The binder covers a mostly hydrophobic surface of an Actinomycetes limonene-1,2-epoxide hydrolase, where a proline-rich loop lies near two helices. All structures and outcomes here come from computation, with no affinity measured.

Target sequence: MSAEIEVVHRFLGRLQEMDAAGAVDLCADDVIYQNVPLPAARGRKAVRRQLRAMTRLGTGFEVEMVNIAANGPVVLTERVDVLRRKNFSMEFWVCGTFEVRDGKIVLWRDYFDWPTFLASGVRGAGRAAMGAVARRRAAR

Starting binder, 68 residues: GFSEEEKKESLKAIKKIFKQLAEHPLFSKKVEKVEKKYSDKELIKMYEKANEEGLPQPFFPLLFPLEP

Folding the sequences together gives this model.
Amino acid sequence: MSAEIEVVHRFLGRLQEMDAAGAVDLCADDVIYQNVPLPAARGRKAVRRQLRAMTRLGTGFEVEMVNIAANGPVVLTERVDVLRRKNFSMEFWVCGTFEVRDGKIVLWRDYFDWPTFLASGVRGAGRAAMGAVARRRAAR
Amino acid sequence: GFSEEEKKESLKAIKKIFKQLAEHPLFSKKVEKVEKKYSDKELIKMYEKANEEGLPQPFFPLLFPLEP
């Protein structure tokens, strides 16, 4: 396993621990974070804000690595990610490109289907609402 | 605030995502309503505000009333 792949695993691992600060520690000063086609967040400060917000919105982040491959400093990933907040969860299929320089992430650029992502969120919200109704009925 | 170039890039991104959503049966009518209700300048302003407030990029669609 390449050193670059190890860095990507560690970075995603820290996010799965909800450790945004630890994940930012693995980012270069000139890191770029992008969810295509949105404009990129550029630089460590902007990326820290994004990652902290993501880990504060949720209570869980999980990554199932479907495929991972390195081409020199570039790491290509295919993942199924899960975002959780209490009883809400959504999963989505995502392909992401990372670039690693001197043991630090310089790029994290994700590609996913936005309608599928949003629809997964709608289904997750529906499941959470139905669970809340069931719990109220059971507690009577 | 956004520069003129950043506004241009933001609008392109908004329109690309709306085009994808317009092809999905759950969101096509909602996108149509949003595009009729808000001018391009208003859409850019909404994104500017969300960016200043730190909205994580994956939750971008929450800026617009696109729920089914």

The binder's first helix lies against the target's Pro37, Leu38, Trp114 and Pro115, and the loop after it reaches Leu118 and Ala119. Its fourth helix meets Trp114, Phe117 and the target helix bearing Gln50 and Ala53. Each mutant is built from and compared with the reference, the best design so far, which is initially the starting binder. All mutations are in the binder.

The first mutant combines I17M and L55T. Ile17 nestles against the target's Pro37, Leu38 and Trp114, while the backbone of loop residue Leu55 hydrogen-bonds to the target's Gln50. Computed binding goes down sharply, and the binder can no longer be placed reliably. Flexible methionine may fill the space less well than branched isoleucine, though threonine could be equally responsible.

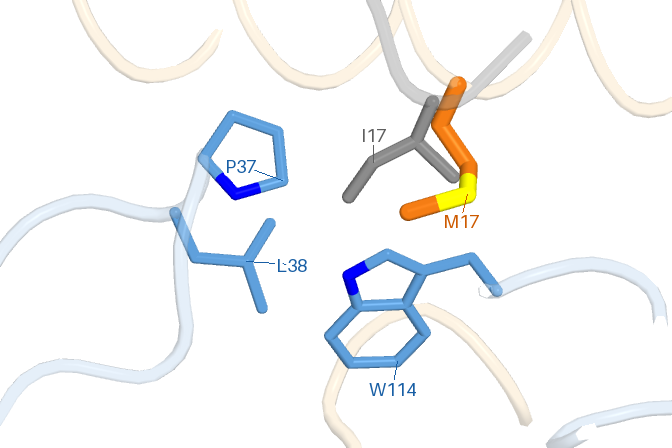
I17M beside the target's Pro37, Leu38 and Trp114, with the old side chain gray, the new one orange and target residues blue. These views use one predicted model apiece and draw its polar contacts as dashes; the discussion ignores those that don't recur across predictions.

Next, S10W replaces a serine that grazes the target's Pro39, and I17Y puts a ring at the position facing Pro37, Leu38 and Trp114. The result is a large fall in computed binding, again with no dependable model of the complex. Both mutations add considerable bulk to the first helix, and either might crowd the target loop.

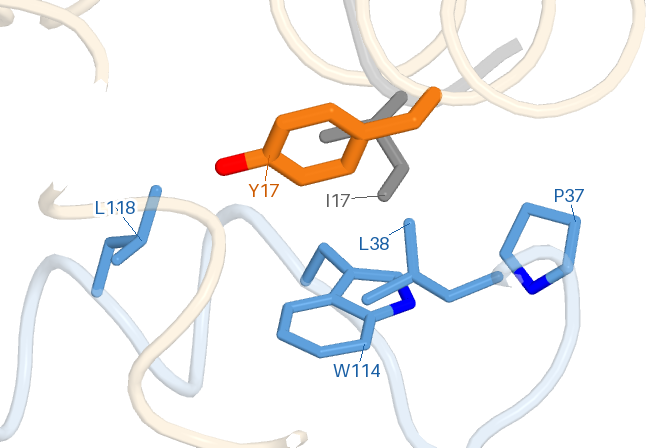
I17Y with the target's Pro37, Leu38, Trp114 and Leu118.

L55K alone puts a charge on the residue whose backbone bonds to the target's Gln50. Computed binding goes down. The lysine only brushes the target's Ala53, and the binder shifts, gaining contacts around Leu118 and Ala119 while its Gln57 loses a hydrogen bond to the backbone of the target's Asn35. Lysine could make the same backbone bond as leucine, so its side chain probably disturbs how this loop sits.

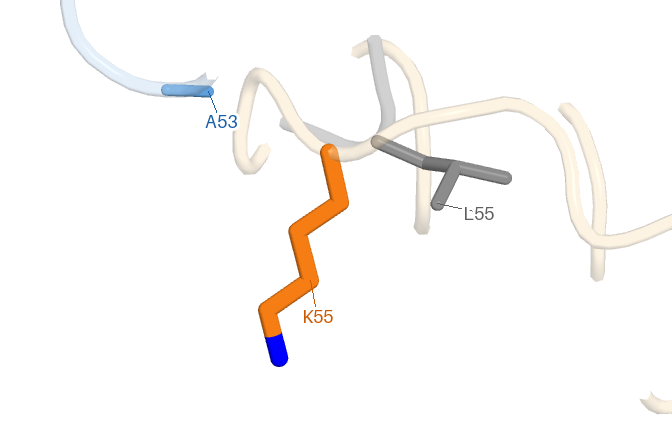
L55K next to the target's Ala53.

Q20I swaps a polar side chain resting on the target's Pro115 for a hydrophobic one. Here computed binding drops steeply. Isoleucine still touches Pro115, but elsewhere the binder's Tyr47 leaves the target's Pro39, and its Gln57 loses packing and a hydrogen bond with Asn35. The local contact does not explain the loss, which may reflect how this particular reference is seated.

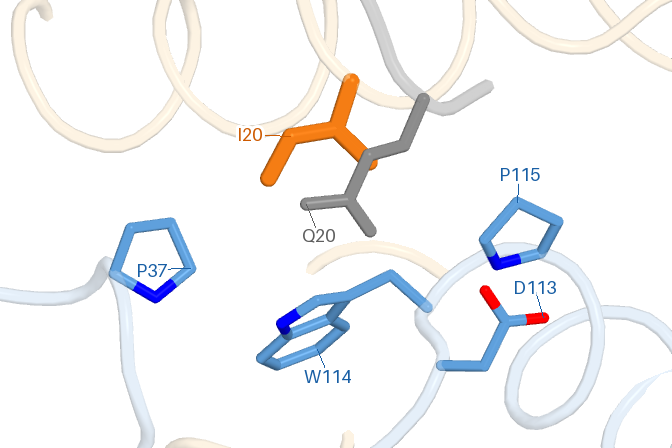
Q20I among the target's Pro37, Asp113, Trp114 and Pro115.

F27Y adds a hydroxyl to a ring that covers the target's Pro115, Leu118 and Ala119, and L55F enlarges the residue bonded to Gln50. Computed binding goes down a long way. Tyr27 forms hydrogen bonds to the target backbone at Pro115 and Ala119, whereas Phe55 merely skims Gln50. Either mutation could be at fault, but new hydrogen bonds evidently do not guarantee a gain, perhaps because they must displace bonds to water.

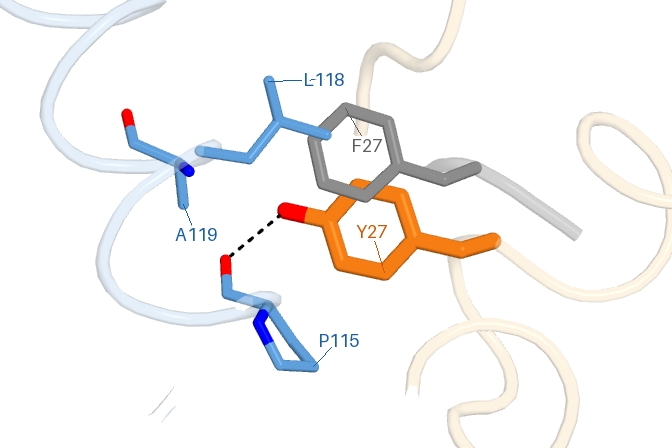
F27Y with the target's Pro115, Leu118 and Ala119.

I17Y returns with L26M, altering both the isoleucine against the target's Pro37, Leu38 and Trp114 and a leucine in faint contact with Ala119. Computed binding falls heavily, and the binder's placement is uncertain. Every mutant replacing Ile17 has behaved this way, which suggests a snug fit for isoleucine, although each also carries a second mutation.

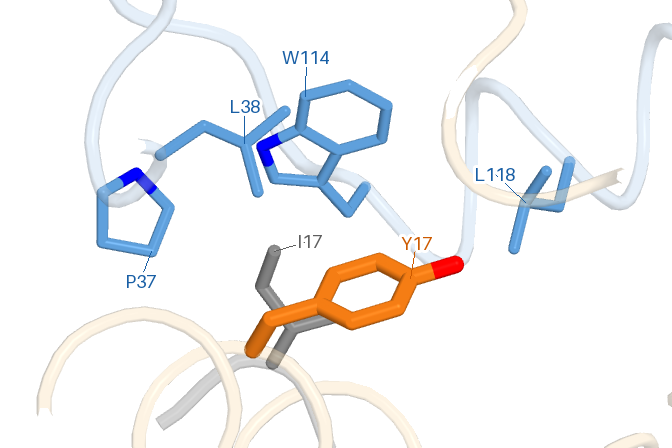
I17Y facing the target's Pro37, Leu38, Trp114 and Leu118.

P61F replaces a proline in the fourth helix that touches the target's Trp114 and Leu118. Computed binding goes up, and this mutant becomes the reference. Phe61 keeps those partners and reaches Leu38, while the binder's Pro58 gains Trp114 and its Leu62 gains Leu118 and Gly121. Some contacts lapse, including the bond from the binder's Gln57 to the Asn35 backbone. The larger ring probably buries hydrophobic surface that proline cannot reach, and removing proline may also steady the helix.

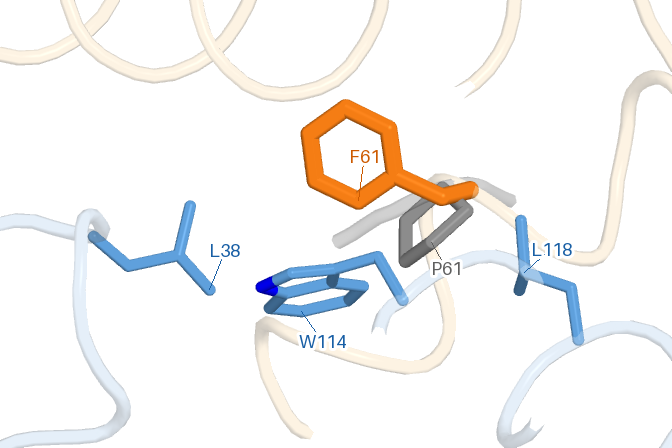
P61F against the target's Leu38, Trp114 and Leu118.

With Phe61 in place, Q57L changes a glutamine that now only grazes the target's Leu38, Pro39 and Gln50, and L62Y changes the leucine on Leu118 and Gly121. The pair raises computed binding and is carried forward. The binder moves, setting its new Leu57 against the target's Asn35 and Trp114, while Tyr62 has no lasting contact. Trading an underused polar group for a hydrophobic one beside tryptophan is a plausible cause, but the mutations are not tested separately.

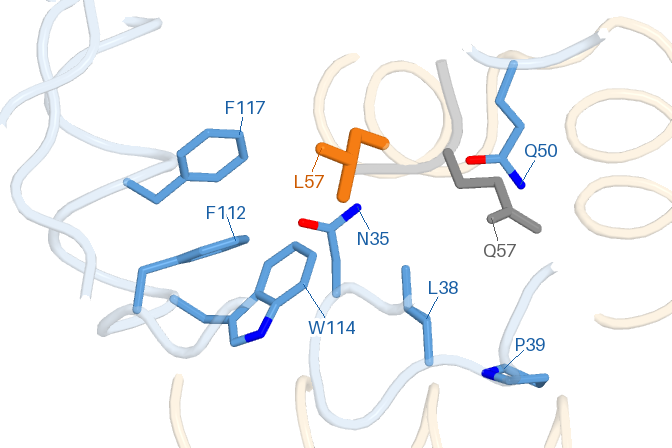
Q57L surrounded by the target's Asn35, Leu38, Pro39, Gln50, Phe112, Trp114 and Phe117.

P58L and P65V remove further prolines from the fourth helix, which lightly touch the target's Leu57 and Val122, respectively. Computed binding goes up, making this the new reference. Val65 settles against the target's Gly121 and Val122, while Leu58 finds no consistent partner. The binder's Leu26 and Phe27 also reach Val122, and its Leu55 meets the target's Leu57, although some other contacts are lost. Better hydrophobic coverage and a more regular helix could both contribute.

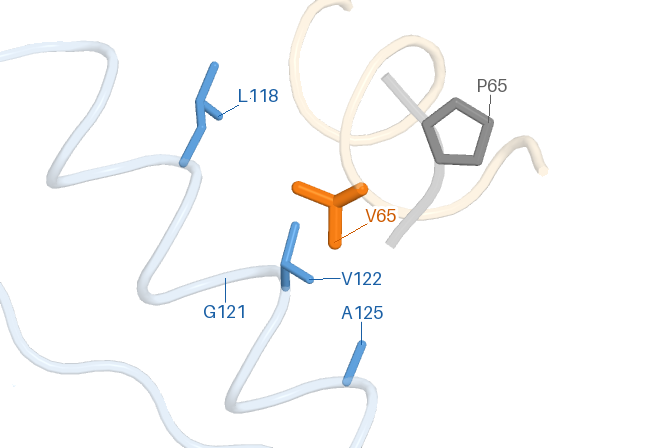
P65V near the target's Leu118, Gly121, Val122 and Ala125.

I44L alters a third-helix residue with no regular target contact, and L55S shortens a leucine that now lies on the target's Ala53 and Leu57. Computed binding holds about level, so the reference stays. Neither new residue engages the target, but the binder's Leu58 picks up the target's Leu57. That may compensate, and it suggests that the packing of Leu55 is dispensable in this design.

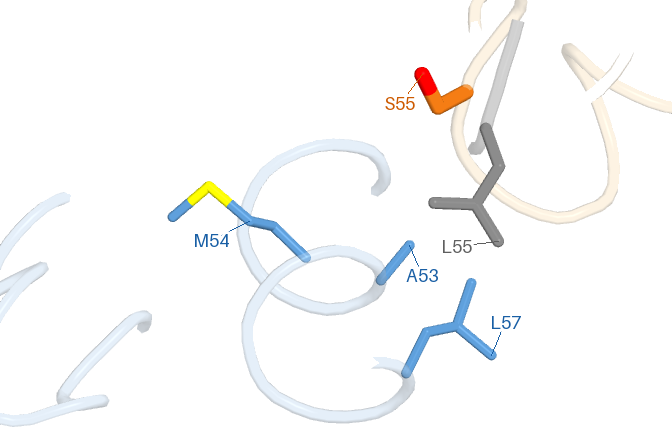
L55S with the target's Ala53, Met54 and Leu57.

L21R introduces a charge where leucine meets the target's Pro115 and Leu118, and L55I reshapes the side chain on the target's Ala53 and Leu57. Computed binding goes down markedly. Ile55 retains those partners, but Arg21 makes no stable contact. The binder's Leu26 and Phe27 lose Ala119, even as its His24 gains a hydrogen bond to the target's Asp113. Arginine on a hydrophobic patch is the likelier culprit, though it is not tested alone.

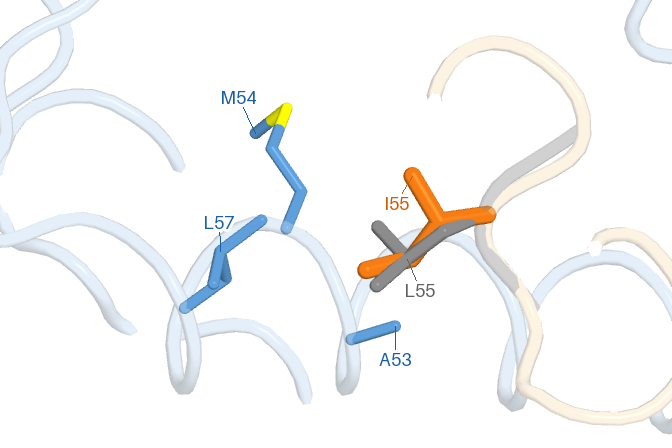
L55I beside the target's Ala53, Met54 and Leu57.

E9R reverses the charge of a glutamate touching the target's Pro39. Its partner, F61R, replaces a ring that in the current reference lies among the target's Met90, Phe117 and Leu118. This mutant lowers computed binding. Arg9 scarcely reaches Pro39, and Arg61 lies against Phe88 and Met90, giving up Phe117 and Leu118. Arginine's long stem can pack, but its charged tip probably suits this hollow poorly, and E9R may add to the loss.

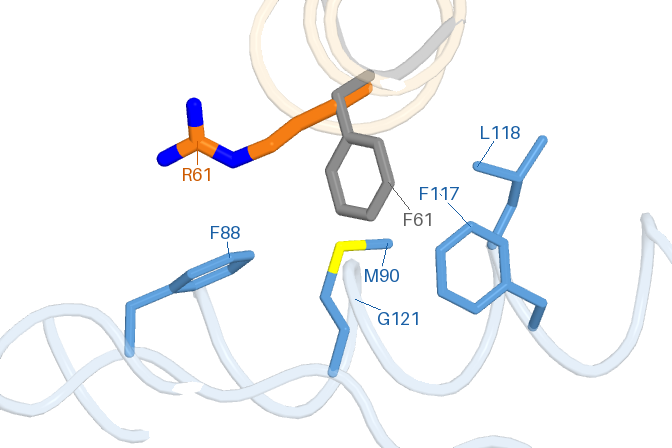
F61R among the target's Phe88, Met90, Phe117, Leu118 and Gly121.

L55S again trims the leucine on the target's Ala53 and Leu57, this time with V65F, which enlarges the valine on Gly121 and Val122. Computed binding goes down. Ser55 keeps only marginal contacts, while Phe65 spreads onto the target's Met90 and Leu118 as well. However, the binder's Phe64 loses Leu118, its Leu26 loses Val122, and its Glu9 loses Pro39. Since L55S was tolerated alongside I44L, the likely problem is the large ring displacing other contacts.

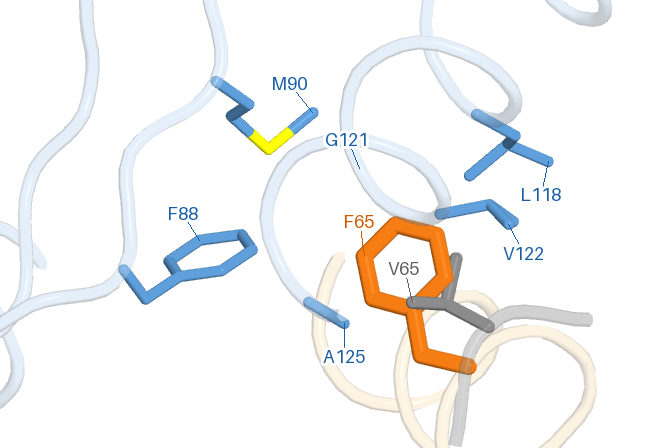
V65F with the target's Phe88, Met90, Leu118, Gly121, Val122 and Ala125.

L57I moves the branch point of the binder's leucine that rests against the target's Trp114 and Phe117. There is little change in computed binding, and the reference is retained. Isoleucine touches the same rings, and the binder's Leu55 and Leu58 add contacts with the target's Met54 and Leu57, respectively. Hydrophobic character and size seem to matter more here than exact shape.

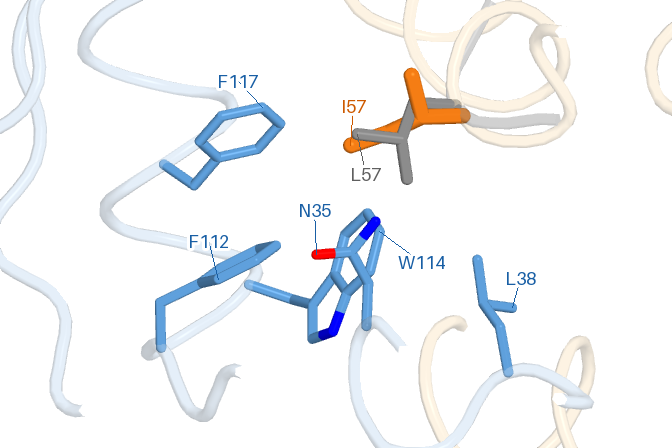
L57I near the target's Asn35, Leu38, Phe112, Trp114 and Phe117.

F27N and F61L both remove aromatic rings. Phe27 spans the target's Pro115, Leu118, Ala119 and Val122, and Phe61 contacts Met90, Phe117 and Leu118. Computed binding plunges, and no trustworthy binding arrangement emerges. Small, polar asparagine and the more compact leucine probably leave the surface around Leu118 poorly covered, though their shares of the loss are unknown.

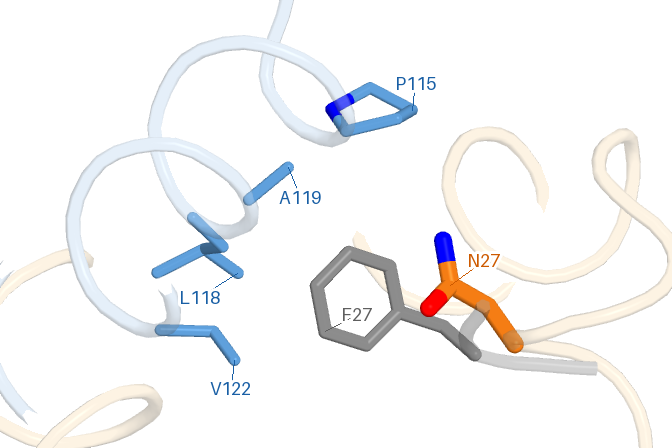
F27N overlaid on the reference pose, with the target's Pro115, Leu118, Ala119 and Val122.

Q20I is now paired with H24N, changing a glutamine and a histidine that both touch the target's Pro115. Computed binding stays roughly where it is, and the reference stands. Both new side chains keep Pro115, although a few contacts lapse elsewhere. Q20I was very costly in the starting binder, so either the remodelled interface or H24N appears to cushion it. A mutation's effect can depend on the sequence around it.

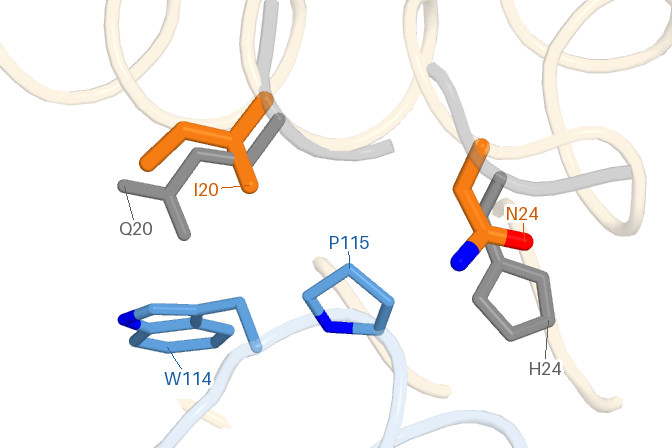
Q20I and H24N beside the target's Trp114 and Pro115.

The best design overall carries P61F, Q57L, L62Y, P58L and P65V, all in the fourth helix. Its computed binding is far above that of the starting binder, and its interface is modelled with confidence.

Final binder: GFSEEEKKESLKAIKKIFKQLAEHPLFSKKVEKVEKKYSDKELIKMYEKANEEGLPLLFFFYLFVLEP

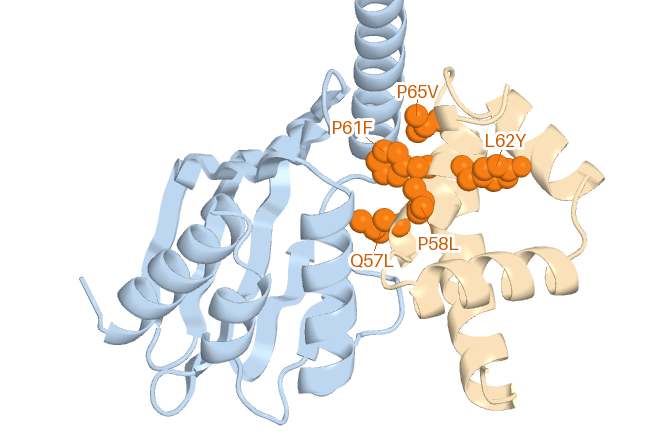
The final complex, with the target pale blue, the binder pale orange and the side chains that differ from the start as orange spheres.

For this target, the predictions favor continuous hydrophobic coverage from Pro37 and Leu38, across Trp114, Pro115, Phe117 and Leu118, to Val122. On the binder, the best-supported choice is phenylalanine at position 61, facing the target's Met90, Phe117 and Leu118. Position 57 suits leucine or isoleucine against Trp114 and Phe117, and position 65 suits a compact valine against Gly121 and Val122. The binder's Ile17, Leu21 and Phe27 appear worth keeping, although that evidence comes from paired mutations. Phe60 also contacts the target's Leu38, Trp114 and Leu118, but is never varied. Positions 20, 24 and 55 tolerate some changes in the final design, without predicted gain.

The predictions argue against charges at binder positions 21, 55 and 61, bulky rings at 17 and 65, and polar replacements for Phe27. They favor well-fitted nonpolar side chains that leave neighboring contacts intact over added bulk or extra hydrogen bonds.